# Mutating a minibinder against a bacterial S23 ribosomal protein

The target was a bacterial S23 ribosomal protein: MAQDLDIWKDARSLCRVVFAVTSKGLFCRDYRFKDQIRASSGSIMDNIAEGFERGGNKEFIQFLAIAEGPCGETRSQAYRAFDFKYIKQEDLREILDRTMSLSKRISGFISYLKKSTYKGSKYANPKP

The starting design was a 94-residue helical minibinder: DPDGPMSPRVIPVMRAFMKIVSAIARQDPSAERAFRVFVRYARELSPAEARQALRRVERARRENPFVQEAVEEHPEEMRRALDEFEAILREVIQ

In silico complex, binder last:
Amino acid sequence: MAQDLDIWKDARSLCRVVFAVTSKGLFCRDYRFKDQIRASSGSIMDNIAEGFERGGNKEFIQFLAIAEGPCGETRSQAYRAFDFKYIKQEDLREILDRTMSLSKRISGFISYLKKSTYKGSKYANPKP
Amino acid sequence: DPDGPMSPRVIPVMRAFMKIVSAIARQDPSAERAFRVFVRYARELSPAEARQALRRVERARRENPFVQEAVEEHPEEMRRALDEFEAILREVIQ
Repeated sequence: MAQDLDIWKDARSLCRVVFAVTSKGLFCRDYRFKDQIRASSGSIMDNIAEGFERGGNKEFIQFLAIAEGPCGETRSQAYRAFDFKYIKQEDLREILDRTMSLSKRISGFISYLKKSTYKGSKYANPKP
Repeated sequence: DPDGPMSPRVIPVMRAFMKIVSAIARQDPSAERAFRVFVRYARELSPAEARQALRRVERARRENPFVQEAVEEHPEEMRRALDEFEAILREVIQ
């Protein structure tokens, strides 16, 4: 419960950064590209939330693993936005740091859930 | 799972539901698109499937930590969304 909410809130925080940088300057007028990066970063939150709602650890692990893909997509898009001069180096660094941190936290939570699932623990959120 | 296994046609409804919660939490206008997806799939449910979806929405409103966080941060928008989800599902049940 605490880890799942923390990861979801980290993904929300990344989405807010992405929304902020895509809402100003030339980026906000590139409608197709801003929609792409907003969708990629939003997919991280969406997969975490859908996985939790499915109600089983096995499904949650699957959706958490799926969420790692959008982390990479967001990172690639941030480099492209930087190359297009849509964002500054500080914005690029922040998005890179946030997506890397999020990937590590997702992987750690997957490992935690696998231990709980394979040791005969009950459904998701078995934290003491 | 206190609600039992999720029927295949309920899955996209609950996917859309959680997408809307997440979009509101990040203040993304994509919430409107996800809502239209919710309505489309919800109206295709049988009454029994809609009762299952309604139970899941009502439980999520009480207990789901992601829903609770979104309600805490955006109480009016979340209240309207949750009331509308329940109203649509109740229409399908009848």

The site lay on the target's helices. Leu5, Trp8, Cys15, Phe19, Gly42, Met45, Ile48, Ala49 and Phe52 supplied mostly nonpolar surface. Around them were the acidic Asp4, Asp46, Glu50 and Glu53 and the basic Lys9, Arg12, Arg16 and Arg54. The binder approached mainly through its first and fourth helices.

Every structure and binding effect described here was computed, and none was measured. Each design was made from the best design so far and compared with it.

## Design 1: F66V

F66V was predicted to diminish binding sharply. In the binder's fourth helix, Phe66 had nestled among the target's Asp4, Leu5, Trp8, Ile48, Ala49 and Phe52. Valine reached only Trp8, Ala49 and Phe52, and other contacts went too, including the hydrogen bond from binder Asn64 to target Glu53. The short side chain probably left this hydrophobic patch underfilled.

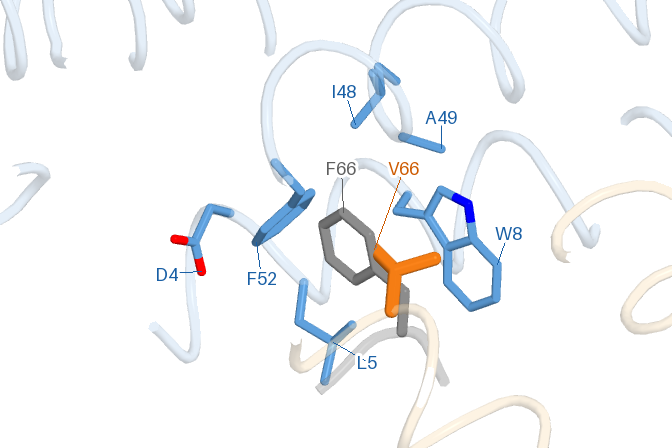
F66V beside target Leu5, Trp8, Ile48 and Phe52, with the old side chain gray, the new one orange and the target's residues blue. Each close-up shows one of several predicted models, with close polar atoms joined by dashes; the text follows the consensus of the predictions, so the two can differ.

## Design 2: D1E, M6I and R56V

Together, D1E, M6I and R56V greatly diminished predicted binding, and the binder could no longer be placed reliably. Near its N-terminus, Asp1 had grazed target Arg54 and Gly55, and Met6 had rested against Arg54. Arg56, in the third helix, had formed a salt bridge with target Glu53. Valine cannot make that bridge, although any of the mutations could have contributed.

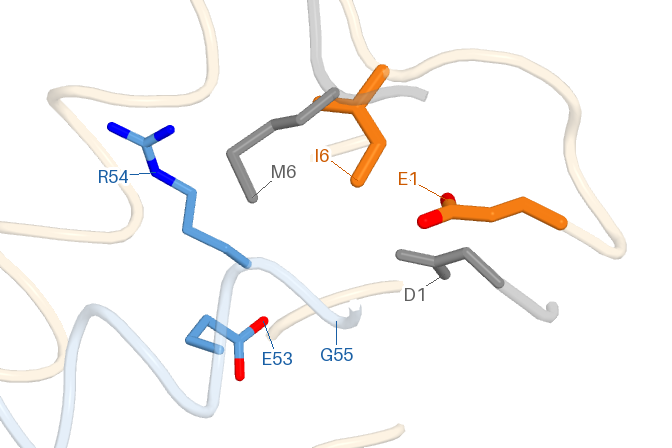
M6I and D1E, overlaid on the earlier pose, with target Glu53, Arg54 and Gly55.

## Design 3: R56I

R56I alone was predicted to diminish binding severely. No trustworthy complex emerged once the binder's arginine was gone. Isoleucine, like valine, is short and uncharged, which suggested that target Glu53 needed a long, positive partner here.

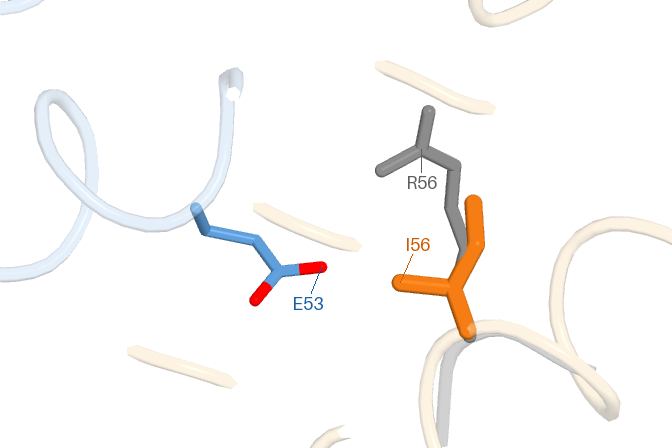
R56I, overlaid on the earlier pose, with target Glu53.

## Design 4: R26Q, P65L and F66W

Predicted binding fell steeply with R26Q, P65L and F66W, leaving the binder's position uncertain. Its first-helix Arg26 had lain along target Cys15, Gly42 and Met45 and paired with Asp46, a charge that glutamine cannot balance. Binder Pro65, next to Phe66, had touched target Phe52. With both regions altered, the loss could not be traced to one mutation.

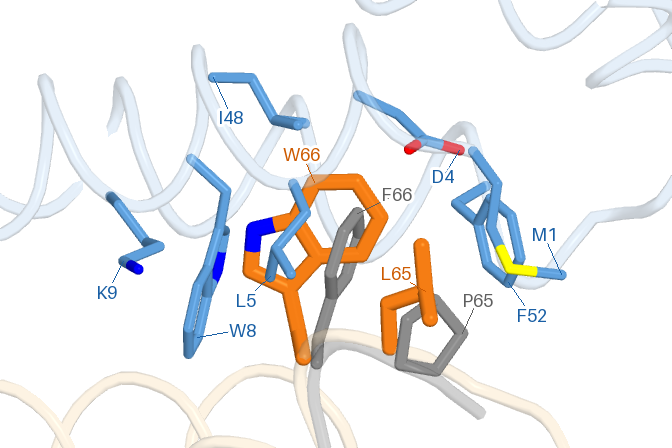
F66W and P65L, overlaid on the earlier pose, with target Leu5, Trp8, Ile48 and Phe52.

## Design 5: E69R

E69R was predicted to diminish binding greatly, and the modelled complex became unreliable. Glu69, in the binder's fourth helix, had leaned on target Leu5, Trp8 and Lys9 and made salt bridges with Lys9 and Arg12. Reversing its charge probably turned attraction into repulsion.

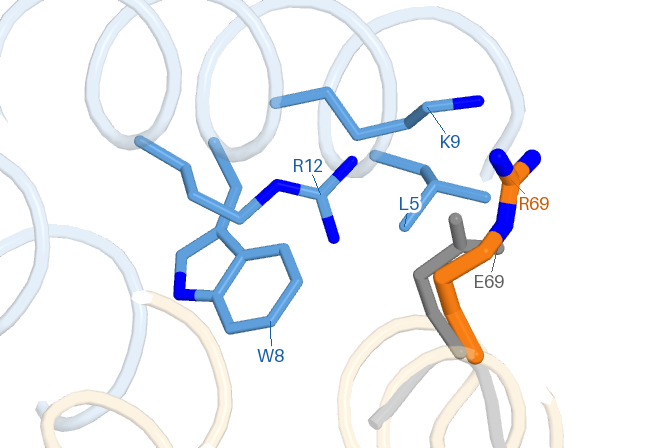
E69R, overlaid on the earlier pose, with target Leu5, Trp8, Lys9 and Arg12.

## Design 6: M18Y

A large drop in predicted binding followed M18Y. Met18, in the binder's first helix, had fitted against target Ala49 and Glu53, but the tyrosine variant found no convincing placement. A flexible methionine can mold itself to a helix surface where a rigid ring may be too bulky.

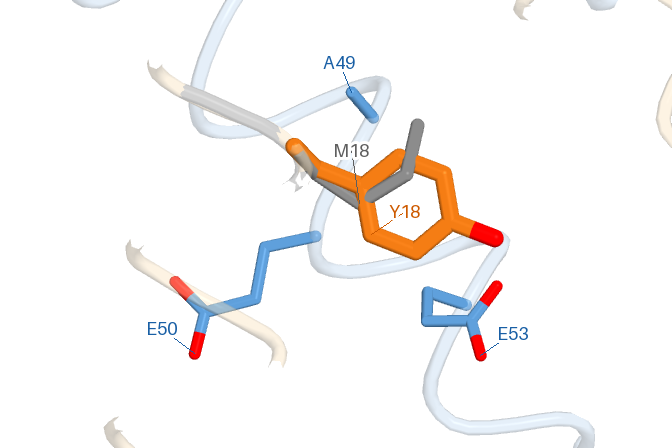
M18Y, overlaid on the earlier pose, with target Ala49, Glu50 and Glu53.

## Design 7: F66W

On its own, F66W was predicted to diminish binding heavily, with no dependable binding mode. Tryptophan is aromatic like phenylalanine, but its larger rings may not have fitted the space around target Trp8, Ile48 and Phe52. Taken with the valine result, this pointed to a close size requirement.

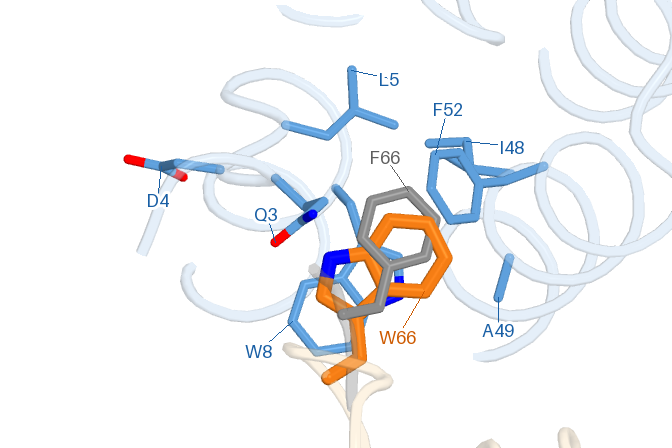
F66W with target Asp4, Leu5, Trp8, Ile48, Ala49 and Phe52.

## Design 8: I11E, Y41R and E84R

I11E, Y41R and E84R left predicted binding essentially unchanged. In the binder's first helix, Glu11 replaced isoleucine's packing against target Arg54 with a salt bridge, while binder Met6 lost touch with that arginine. Binder positions 41 and 84 made no lasting target contact before or after. An exposed salt bridge competes with water, which may explain why it brought no net gain. The starting design remained the best design so far.

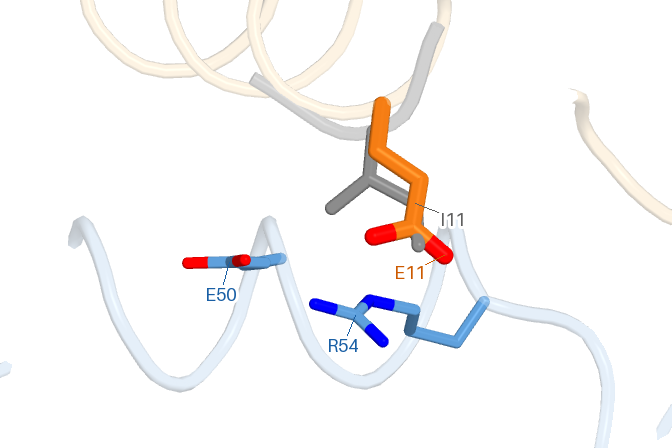
I11E with target Glu50 and Arg54.

## Design 9: I11K

I11K was predicted to boost binding and became the best design so far. The binder's new lysine kept the packing against target Arg54, despite bringing like charges together. Meanwhile, binder Arg15 no longer sat close to Arg54. Relief of that repulsion may have helped, as might the nearby acidic target residues, but the contacts did not clearly account for the gain.

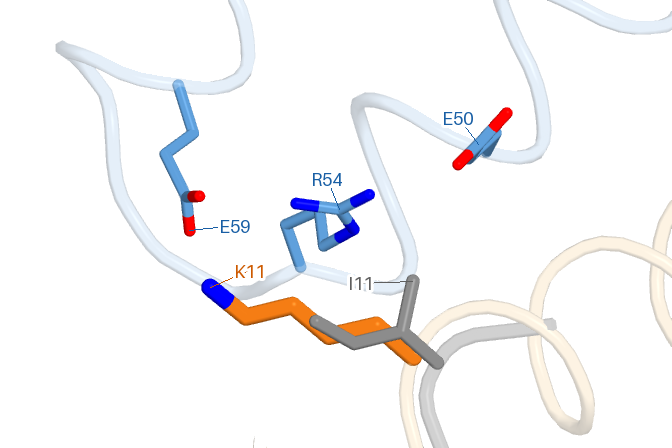
I11K with target Glu50, Arg54 and Glu59.

## Design 10: P65K, F66Y and E73K

The combination of P65K, F66Y and E73K strongly diminished predicted binding, and the binder's placement became doubtful. Lysine replaced the proline that met target Phe52, and tyrosine added a hydroxyl to the ring in the hydrophobic patch. E73K reversed a binder charge that had paired with target Arg12 and Arg16. Each was a plausible cause, and none was tested alone.

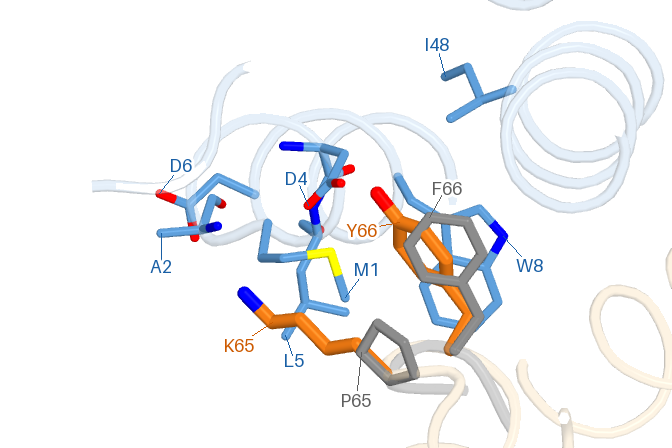
F66Y and P65K, overlaid on the earlier pose, with target Asp4, Leu5, Trp8 and Ile48.

## Design 11: I20T, V37A, Q52H and H74Q

I20T, V37A, Q52H and H74Q together were predicted to boost binding, and all were carried forward. None of the new binder residues held a steady target contact, and of the old ones only the loop residue His74 had brushed target Arg16. Binder Glu73 went from a salt bridge with target Arg12 to simple packing. Hydrogen bonds from the binder's Ala25 backbone to target Arg16, and from binder Asn64 to target Glu53, disappeared. These changes did not explain the improvement.

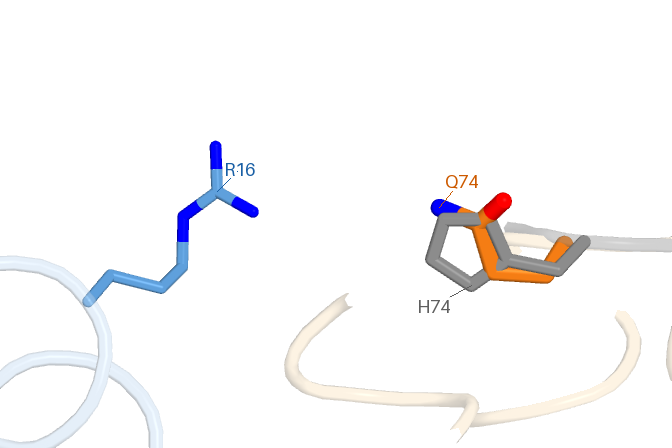
H74Q with target Arg16.

## Design 12: R26K

Predicted binding was much diminished by R26K, which gave no credible docked arrangement. The binder's arginine had covered target Cys15 and Met45 while bridging to Asp46. Lysine kept the charge, so arginine's longer reach and flat, hydrogen-bonding tip probably mattered too.

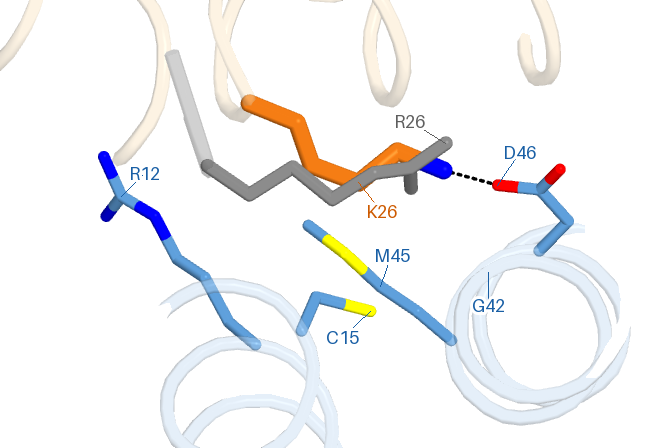
R26K with target Arg12, Cys15, Gly42, Met45 and Asp46.

## Design 13: Q68R

Q68R made no appreciable difference to predicted binding and was not kept. Neither side chain engaged the target from this position in the binder's fourth helix. Elsewhere, the binder's Ala25 backbone regained its hydrogen bond to target Arg16, and binder Glu73 lost contact with target Arg12.

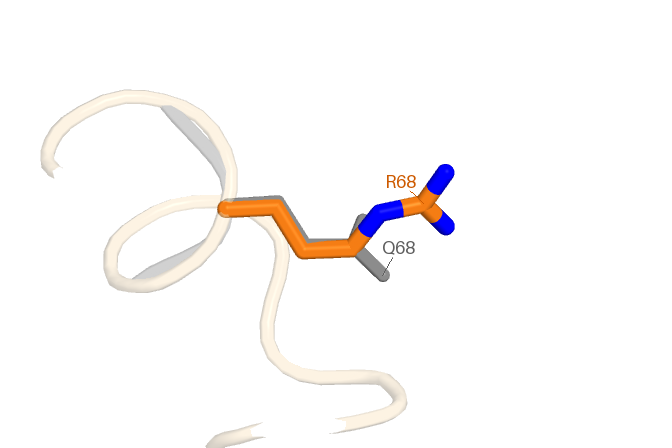
Q68R, with no target residue close enough to be drawn.

## Design 14: N64Y

N64Y was predicted to diminish binding by a wide margin, leaving the complex poorly defined. Asn64 had rested on target Phe52 from the loop just before the binder's fourth helix. Tyrosine may have crowded that contact or disturbed the turn that positioned binder Pro65 and Phe66.

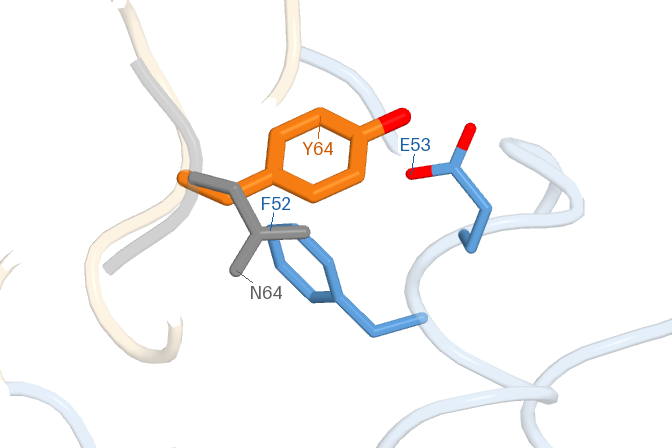
N64Y, overlaid on the earlier pose, with target Phe52 and Glu53.

## Design 15: K19E, R56M and F66R

With K19E, R56M and F66R, predicted binding dropped drastically and no reliable complex was found. Binder Lys19 had lain against target Asp46, so glutamate would bring two acids together. Methionine could replace neither Arg56's salt bridge to target Glu53 nor its hydrogen bond to that residue's backbone. F66R aimed a charge at the hydrophobic patch. Their separate shares of the loss were unknown.

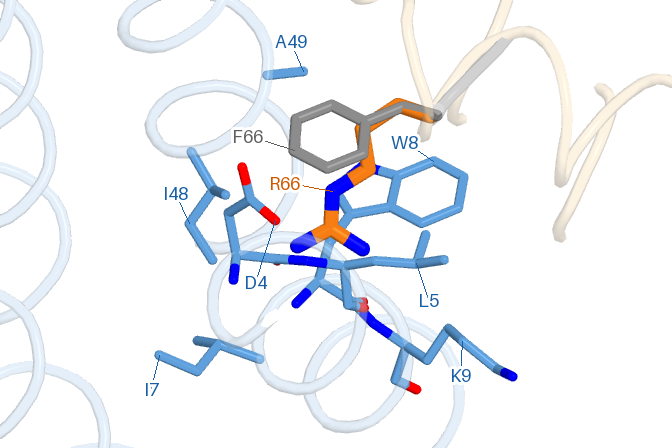
F66R, overlaid on the earlier pose, with target Leu5, Trp8, Lys9 and Ile48.

## Design 16: R55A, E63T and F85A

R55A, E63T and F85A were predicted to boost binding, giving a new best design so far. These positions, in the binder's third and fifth helices, had no steady target contact before or after. However, binder Met18 now reached target Glu50, binder Arg56 packed against target Glu53, and binder Arg59 hydrogen-bonded to the Glu53 backbone. Binder Glu73 lost its packing against target Arg12. The smaller side chains may have let the helices settle closer to the acidic patch, though no single mutation could be credited.

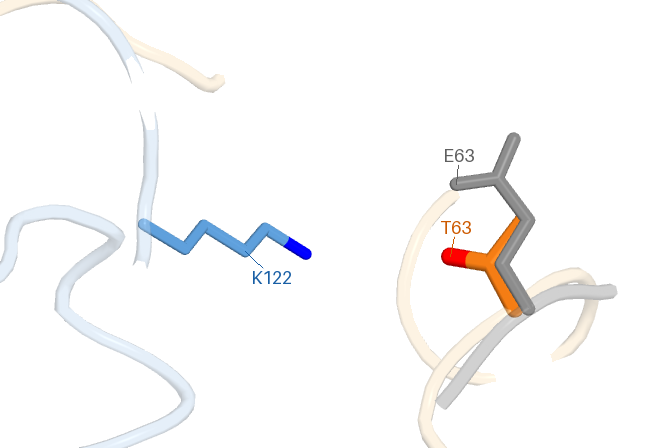
E63T with target Lys122.

## Design 17: S22L

S22L was predicted to diminish binding markedly, and the binder lost its well-defined placement. Ser22, in its first helix, had hydrogen-bonded to target Trp8 and tucked against Met45. Leucine cannot make that side-chain bond and was probably too large for the space.

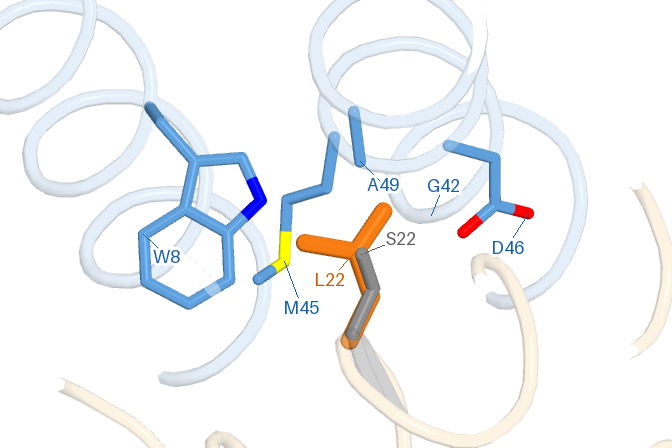
S22L, overlaid on the earlier pose, with target Trp8, Gly42, Met45, Asp46 and Ala49.

## The final design

Design 16 was the best overall: DPDGPMSPRVKPVMRAFMKTVSAIARQDPSAERAFRAFVRYARELSPAEARHALARVERARRTNPFVQEAVEEQPEEMRRALDEAEAILREVIQ

It carried I11K, I20T, V37A, Q52H, R55A, E63T, H74Q and F85A. Its interface was modelled with confidence, and its predicted binding was far better than that of the starting design.

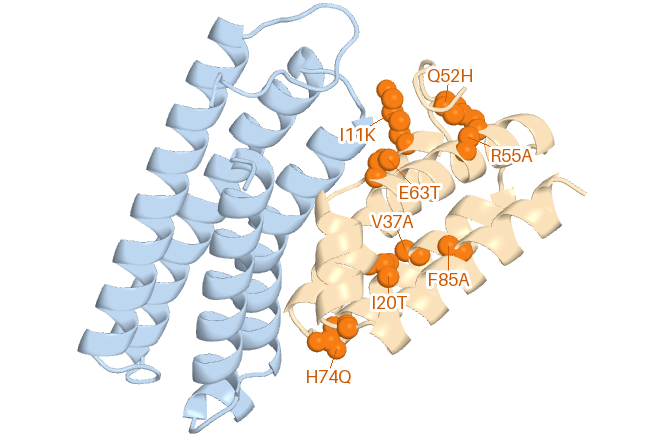
The whole final complex, with the target pale blue, the binder pale orange and the side chains that differ from the start as orange spheres.

## What this target wants from a binder

The predictions favored phenylalanine at binder position 66, filling the patch around target Leu5, Trp8, Ile48, Ala49 and Phe52, with compact Asn64 and Pro65 beside it. On the first helix, they favored flexible Met18 over target Ala49 and small, hydrogen-bonding Ser22 against target Trp8.

Around this core, they favored binder Arg26 facing target Asp46, binder Arg56 facing target Glu53, and binder Glu69 facing target Lys9 and Arg12. Binder Arg15 and Arg59 also paired with target Glu50 and Glu53, respectively, but were never varied. At binder position 11, lysine was preferred to isoleucine despite the nearby target Arg54.

The predictions argued against shrinking or enlarging binder Phe66, adding bulk at 18, 22 or 64, reversing the charge at 69, or replacing the arginines at 26 and 56, even with lysine at 26. The predicted gains came from leaving these anchors intact and changing residues at the edge of the interface or outside it.